# Designing a nanobody against an Enterococcus hirae thioredoxin family protein

The target is a thioredoxin family protein from Enterococcus hirae: MLHGLLSFTQLYGLYHVKDTLFVYVGRPTCPQCKEFEPILRKVLNNQHQSMGYYNTDHARKENEDKLEIMADSLGINSIPAIIKIVDGKVIDRIIGLKNEKAIEEFILNG

The starting nanobody, numbered sequentially like the target: QVQLVESGGGLVQAGGSLRLSCAASGSVTSNDAMGWYRQAPGKQRELVAAINSLGKINYADSVKGRFTLSRDNAKNTVYLQMNSLKPEDTAVYYCNVESLDPYWGQGTQVTVSS

Folding the sequences together gives this model.
Amino acid sequence: MLHGLLSFTQLYGLYHVKDTLFVYVGRPTCPQCKEFEPILRKVLNNQHQSMGYYNTDHARKENEDKLEIMADSLGINSIPAIIKIVDGKVIDRIIGLKNEKAIEEFILNG
Amino acid sequence: QVQLVESGGGLVQAGGSLRLSCAASGSVTSNDAMGWYRQAPGKQRELVAAINSLGKINYADSVKGRFTLSRDNAKNTVYLQMNSLKPEDTAVYYCNVESLDPYWGQGTQVTVSS
């Protein structure tokens, strides 16, 4: 299940959480994200898992400079992406449209 | 930042062919979708053809079988081969790169005379 729209501040707050977390980064206006999101939702439902959502259309309207800073911090220049955060550090990511198996492997093996 | 350079438009008779090219530079990778949209006077911009990061190409129904999109990842360039052109294909064709942000070319005119 995809949960909530993360603001810049909320996503930055995840750097203080002592856990393993995943964040989906995308935007509703992105054609690849439109193809990706149903696949991601299917994987999350099948695995009874949830994931935060950082909406870059929303983030850009709020503050474009902060969006650029957050993208650099996450190590991404393209979307859709899934970010793995462990104990407040970004330790891995997948970038671009991926099939169901690749998403499953990233979430389970990360 | 992504910069787009479009070329290949022009005037052609119905039944003819044109090849559009769009070279992208800057922060663009094979993870980005690339393609072409078009806009005729008084109409909304519509998808013509786009290739995603998995290599899947989506075509508008009106161009299937006549247009072919290809991508050269080494050059970050897409080509649109337009065959069997019709007057209704007349439009400004815009290159598009969908990265973290969307990027659009300045447009190239394609005019198909009857």

Binding was never measured, and every structure and effect described here is a computational prediction.

## 1. Positions 52 and 100

Changing binder asparagine 52 to arginine and leucine 100 to phenylalanine brings a large predicted loss against the parent, here the starting design. Asn52, in CDR2, rests against target Gln32 and Leu97. Leu100, in CDR3, touches target Thr56 and hydrogen-bonds through its backbone to Arg27 and Arg60. Both replacements are bulkier and may crowd the interface, but the mutant has no reliable pose to confirm this.

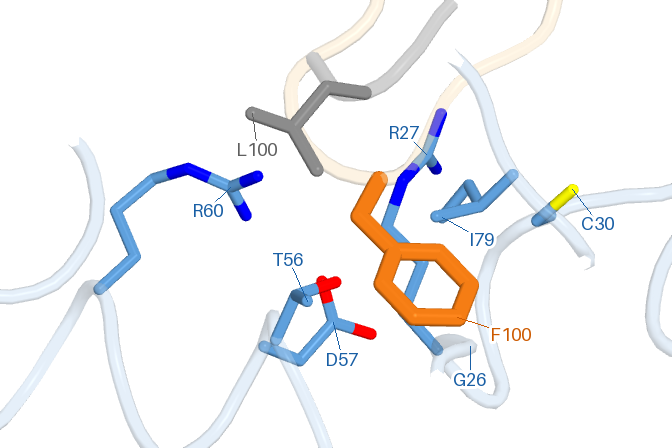
Leucine 100 to phenylalanine, overlaid on the parent's pose, with the old side chain gray, the new one orange and target residues including Arg27, Thr56 and Arg60 blue. Dashes in these pictures mark polar contacts in a single prediction; the discussion ignores those that don't recur across predictions.

## 2. Positions 53 and 58

With serine 53 to tryptophan and asparagine 58 to lysine, both in CDR2, the mutant ranks far worse and cannot be placed with confidence. The parent's Ser53 hydrogen-bonds to target Gln32 through both backbone and side chain, and also to the Leu97 backbone. Asn58 only grazes target Glu35. Losing the serine hydroxyl to a large ring is the likelier cause, though the pair cannot be separated.

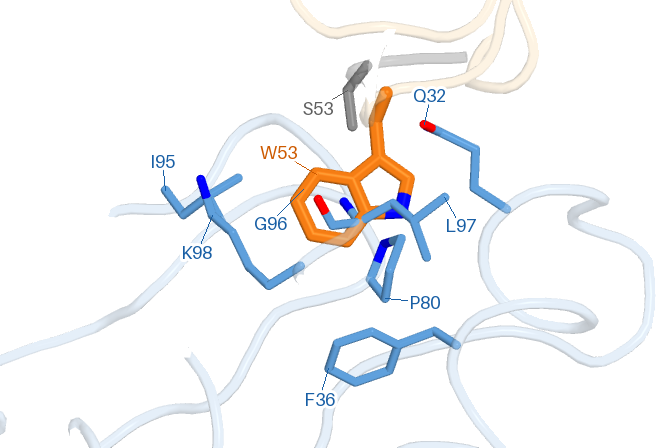
Serine 53 to tryptophan, overlaid on the parent's pose near target Gln32, Gly96 and Leu97.

## 3. Positions 32 and 98

A large predicted loss follows aspartate 32 to glutamate with glutamate 98 to glutamine. Binder Asp32, in CDR1, hydrogen-bonds to target Ser78, while Glu98, in CDR3, forms a salt bridge with target Arg27 and lies against Pro31. One substitution lengthens an acid and the other removes the bridge's negative charge. Either could explain why the binding mode becomes uncertain.

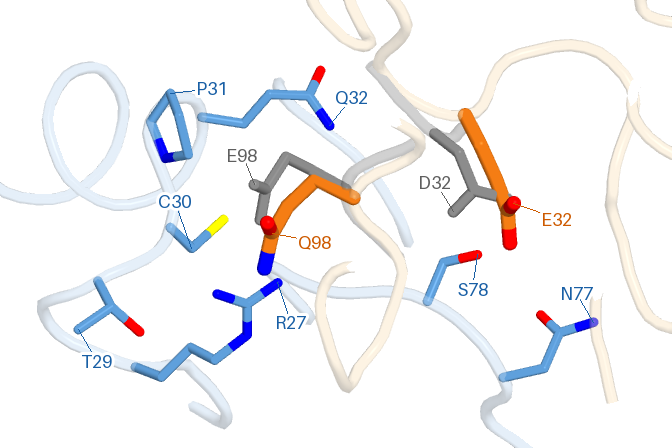
Aspartate 32 to glutamate and glutamate 98 to glutamine, overlaid on the parent's pose beside target Arg27, Pro31 and Ser78.

## 4. Positions 31 and 32

Asparagine 31 to aspartate plus aspartate 32 to leucine ranks far worse. In the parent, CDR1's Asn31 sits against target Ile95 and Gly96, and its backbone hydrogen-bonds to Gln32. No dependable complex emerges, but the chemistry suggests a mismatch: a charge arrives beside a nonpolar surface, and leucine's side chain cannot hydrogen-bond to target Ser78.

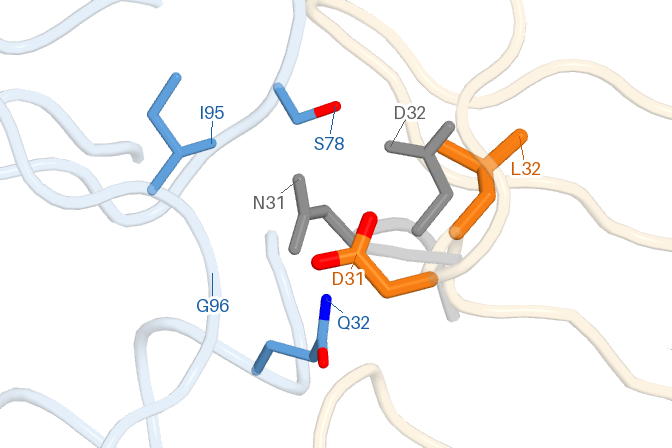
Asparagine 31 to aspartate and aspartate 32 to leucine, overlaid on the parent's pose near target Gln32, Ser78, Ile95 and Gly96.

## 5. Positions 29 and 99

Combining threonine 29 to tyrosine with serine 99 to alanine produces a large predicted loss and an unresolved pose. Binder Thr29, in CDR1, just brushes target Asn77 and Ser78. Ser99, in CDR3, hydrogen-bonds through its backbone to target Arg27 and through its hydroxyl to the Asn77 backbone. Alanine lacks that hydroxyl, although tyrosine's bulk could be equally responsible.

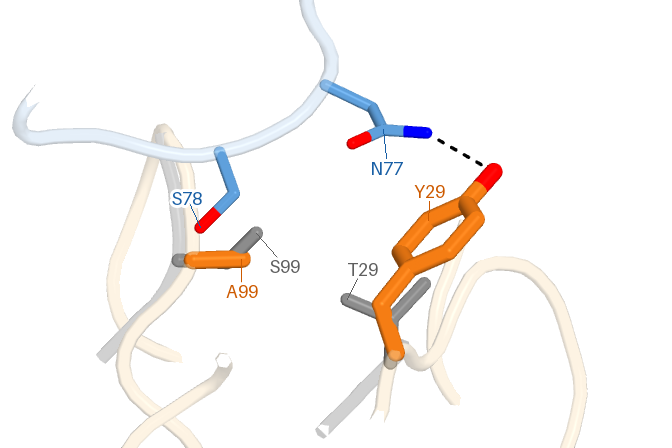
Threonine 29 to tyrosine and serine 99 to alanine, with target Asn77 and Ser78.

## 6. Positions 31 and 32

The mutant carrying asparagine 31 to tyrosine and aspartate 32 to serine ranks far worse, with no trustworthy placement. Tyrosine may be too large for the spot beside target Ile95 and Gly96, and serine may be too short to reach target Ser78 as aspartate does.

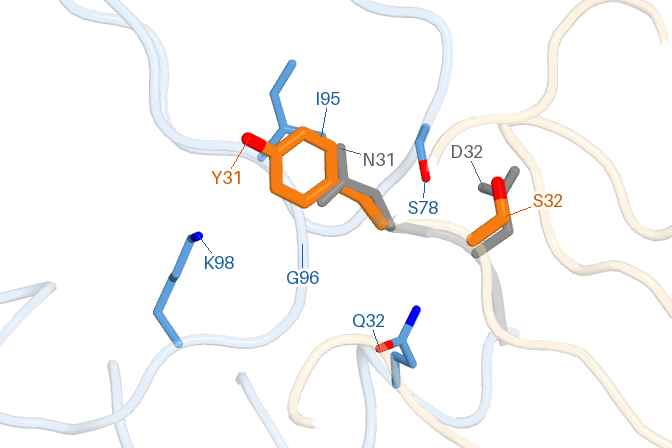
Asparagine 31 to tyrosine and aspartate 32 to serine, near target Gln32, Ser78, Ile95 and Gly96.

## 7. Position 29

Threonine 29 to isoleucine, on its own, gives a large predicted loss and leaves the pose in doubt. Binder Thr29 makes only glancing contact with target Asn77 and Ser78, so its contacts do not explain this. The position's sensitivity also means that mutant 5 cannot be taken as proof that binder Ser99 is essential.

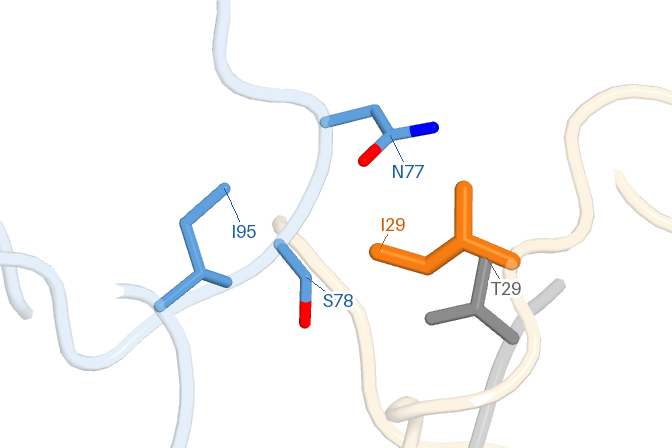
Threonine 29 to isoleucine, beside target Asn77, Ser78 and Ile95.

## 8. Positions 98 and 100

When glutamate 98 to tyrosine accompanies leucine 100 to glutamine, the design ranks far worse. Tyrosine cannot form the salt bridge with target Arg27, and glutamine puts a polar amide where leucine meets target Thr56. Both are plausible costs, but the modelled complex is too uncertain to distinguish them.

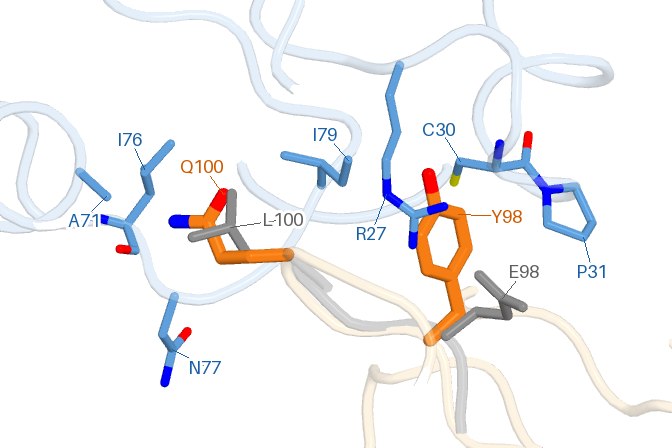
Glutamate 98 to tyrosine and leucine 100 to glutamine, overlaid on the parent's pose near target Arg27, Pro31 and Asn77.

## 9. Positions 33 and 100

Alanine 33 to isoleucine and leucine 100 to methionine together cause a large predicted loss, without a convincing pose. Binder Ala33, in CDR1, nestles against target Gln32, where a branched side chain may not fit. Methionine keeps position 100 hydrophobic but changes its shape, so it may contribute too.

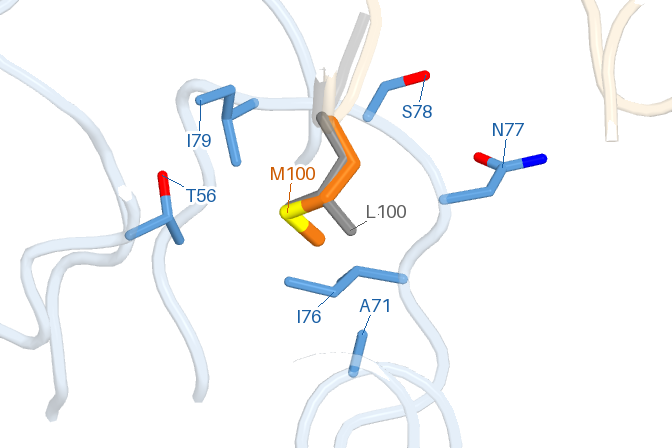
Leucine 100 to methionine, with target Thr56, Ala71, Asn77 and Ile79.

## 10. Position 53

Serine 53 to leucine ranks far worse, and its placement is unreliable. This single substitution shows that the position matters by itself. Leucine adds bulk and removes the hydroxyl that bonds to target Gln32 and the Leu97 backbone, which suggests that the site suits a small polar residue.

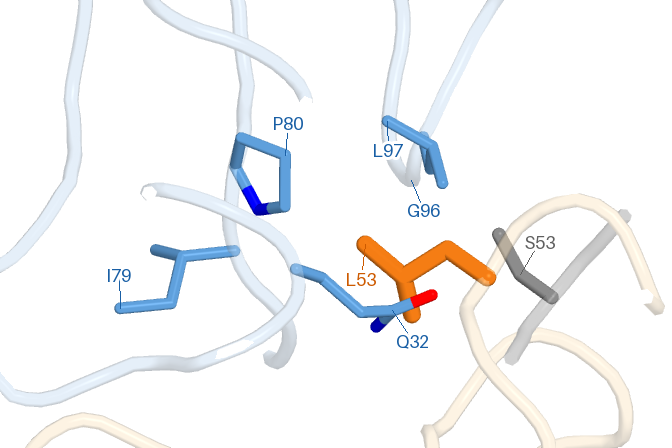
Serine 53 to leucine, overlaid on the parent's pose near target Gln32, Gly96 and Leu97.

## 11. Position 101

Aspartate 101 to tyrosine yields a predicted gain. Asp101, in CDR3, forms a salt bridge with target Arg60 but also sits close to the like-charged Glu64. Tyrosine instead lies across the target's helical residues Arg60, Glu64, Leu67 and Glu68, and hydrogen-bonds to Glu68.

The salt bridge goes, as does the bond from binder Leu100's backbone to Arg60. Broader contact and relief of charge repulsion apparently outweigh both. This mutant becomes the parent.

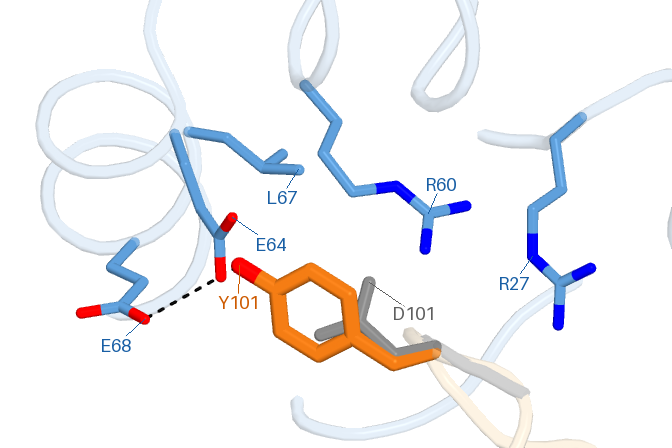
Aspartate 101 to tyrosine, with target Arg60, Glu64, Leu67 and Glu68.

## 12. Positions 98 and 102

Glutamate 98 to aspartate, together with proline 102 to valine, ranks better. The shorter acid keeps the salt bridge with target Arg27 and the contact with Pro31, unlike the uncharged side chains tried earlier, which could not supply such a bridge. Binder Pro102 skims target Arg27 and Arg60, and valine skims only Arg27.

Binder Tyr101 loses its hydrogen bond to target Glu68, so the contacts do not account for the gain. CDR3 may settle more comfortably, but neither substitution can be credited alone. Both join Tyr101 in the new parent.

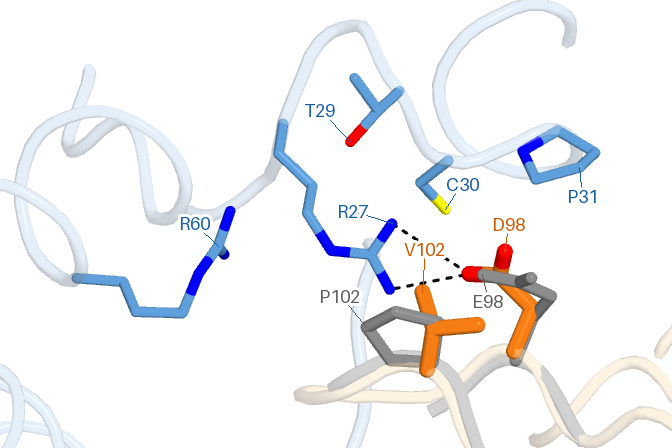
Glutamate 98 to aspartate and proline 102 to valine, near target Arg27, Pro31 and Arg60.

## 13. Positions 53 and 101

Serine 53 to glycine with tyrosine 101 to glycine results in a predicted loss. Gly53 keeps the backbone bond to target Gln32 but lacks the hydroxyl's bonds. Gly101 gives up the contact with target Arg60, Glu64 and Leu67, and its backbone bonds to Arg27.

Elsewhere, binder Leu100 regains its bond to target Arg60 but loses a backbone-to-backbone bond with Asn77, and binder Asn31 leaves target Ile95. The new backbone bonds seem insufficient to replace what the side chains provided.

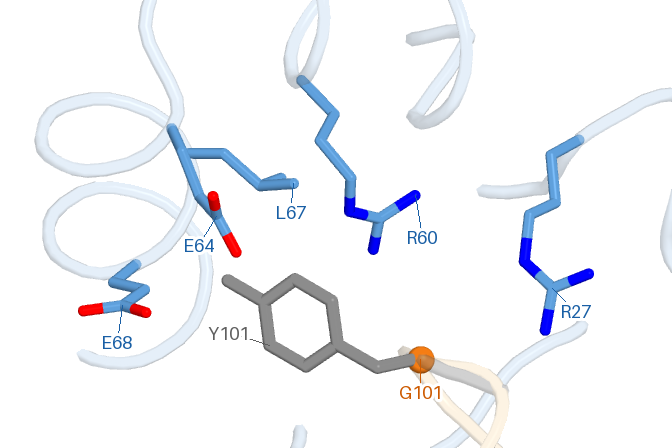
Tyrosine 101 to glycine, with target Arg27, Arg60, Glu64 and Leu67.

## 14. Positions 54 and 101

Pairing leucine 54 to histidine with tyrosine 101 to serine ranks far worse. His54, in CDR2, keeps leucine's contact with target Leu97 and adds a hydrogen bond to its backbone. However, binder Asn52 loses touch with Leu97, and Ser53 loses its own bond there.

Ser101 and the binder's Leu100 backbone both bond to target Arg60, but the ring's broad contact is gone. New hydrogen bonds may count for little when they come at the expense of an existing fit.

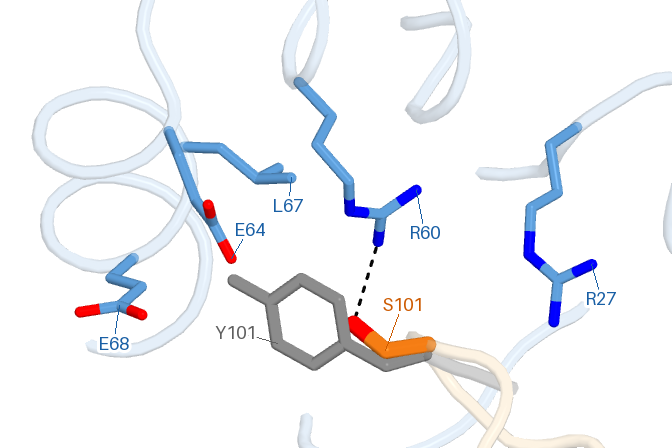
Tyrosine 101 to serine, with target Arg60, Glu64, Leu67 and Glu68.

## 15. Position 53

Serine 53 to leucine, now made in the current parent, again shows a large predicted loss and no credible pose. The changes in CDR3 apparently cannot compensate for a bulky, nonpolar side chain beside target Gln32 and the Leu97 backbone.

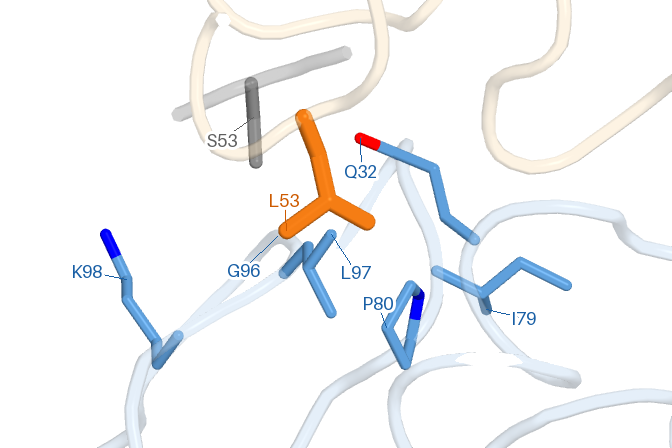
Serine 53 to leucine, overlaid on the parent's pose beside target Gln32, Pro80 and Leu97.

## 16. Position 101

Tyrosine 101 to phenylalanine leaves the ranking essentially unchanged, and the parent keeps its tyrosine. Phenylalanine covers target Arg60, Glu64 and Leu67 as tyrosine does, and also touches Glu68. The hydroxyl therefore looks dispensable, with the ring providing the useful contact.

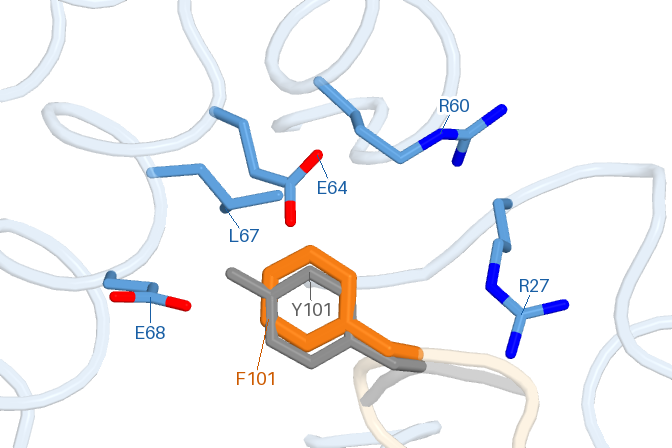
Tyrosine 101 to phenylalanine, with target Arg60, Glu64, Leu67 and Glu68.

## 17. Positions 100 and 101

Leucine 100 to tyrosine plus tyrosine 101 to leucine ranks far worse. Leu101 still meets target Arg60, Glu64 and Leu67. Tyr100 reaches target Thr56, Leu67, Ala71, Asn77 and Ile79, but its backbone bonds to Thr56 instead of Arg27 and Asn77.

CDR1 contacts change too: binder Thr29 replaces Ser27 against target Asn77, and binder Asn31 gains a backbone bond to target Ser78. Binder Asn52 leaves target Leu97. The larger residue at 100 may displace the loops, although losing the ring at 101 could also matter.

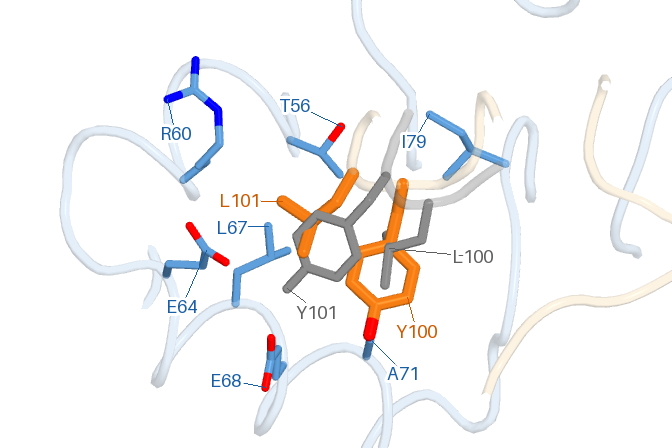
Leucine 100 to tyrosine and tyrosine 101 to leucine, with target Thr56, Arg60, Leu67, Ala71 and Ile79.

## What the predictions favor

The best design is mutant 12, carrying glutamate 98 to aspartate, aspartate 101 to tyrosine and proline 102 to valine. It ranks far better than the start, and its interface is predicted with confidence.

Its sequence is: QVQLVESGGGLVQAGGSLRLSCAASGSVTSNDAMGWYRQAPGKQRELVAAINSLGKINYADSVKGRFTLSRDNAKNTVYLQMNSLKPEDTAVYYCNVDSLYVYWGQGTQVTVSS

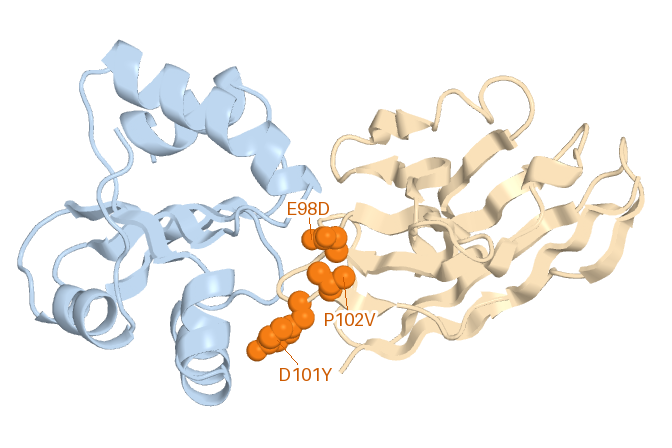
The final complex, with the target pale blue, the binder pale orange and the side chains that differ from the start as orange spheres.

The clearest preferences are an aromatic ring at binder position 101, against target Arg60, Glu64 and Leu67, and a small hydroxyl side chain at 53, between target Gln32 and the Leu97 backbone.

Evidence elsewhere comes mostly from paired substitutions and is less certain. It favors an acid at binder position 98 for target Arg27, with Asp98 and Val102 supported only together. It also favors keeping binder Ser99 and Leu100, which bond to target Arg27 and Asn77, and binder Asp32 for target Ser78. Binder Asn31, Ala33, Asn52 and Leu54 are best retained around target Gln32, Ile95 and Leu97.

The predictions argue against bulk at binder position 53, an acid at 101 beside target Glu64, and isoleucine at 29 despite that position's slight contact. They also discourage adding contacts at the cost of the existing hydrogen bonds from CDR2 and CDR3 to the target's backbone.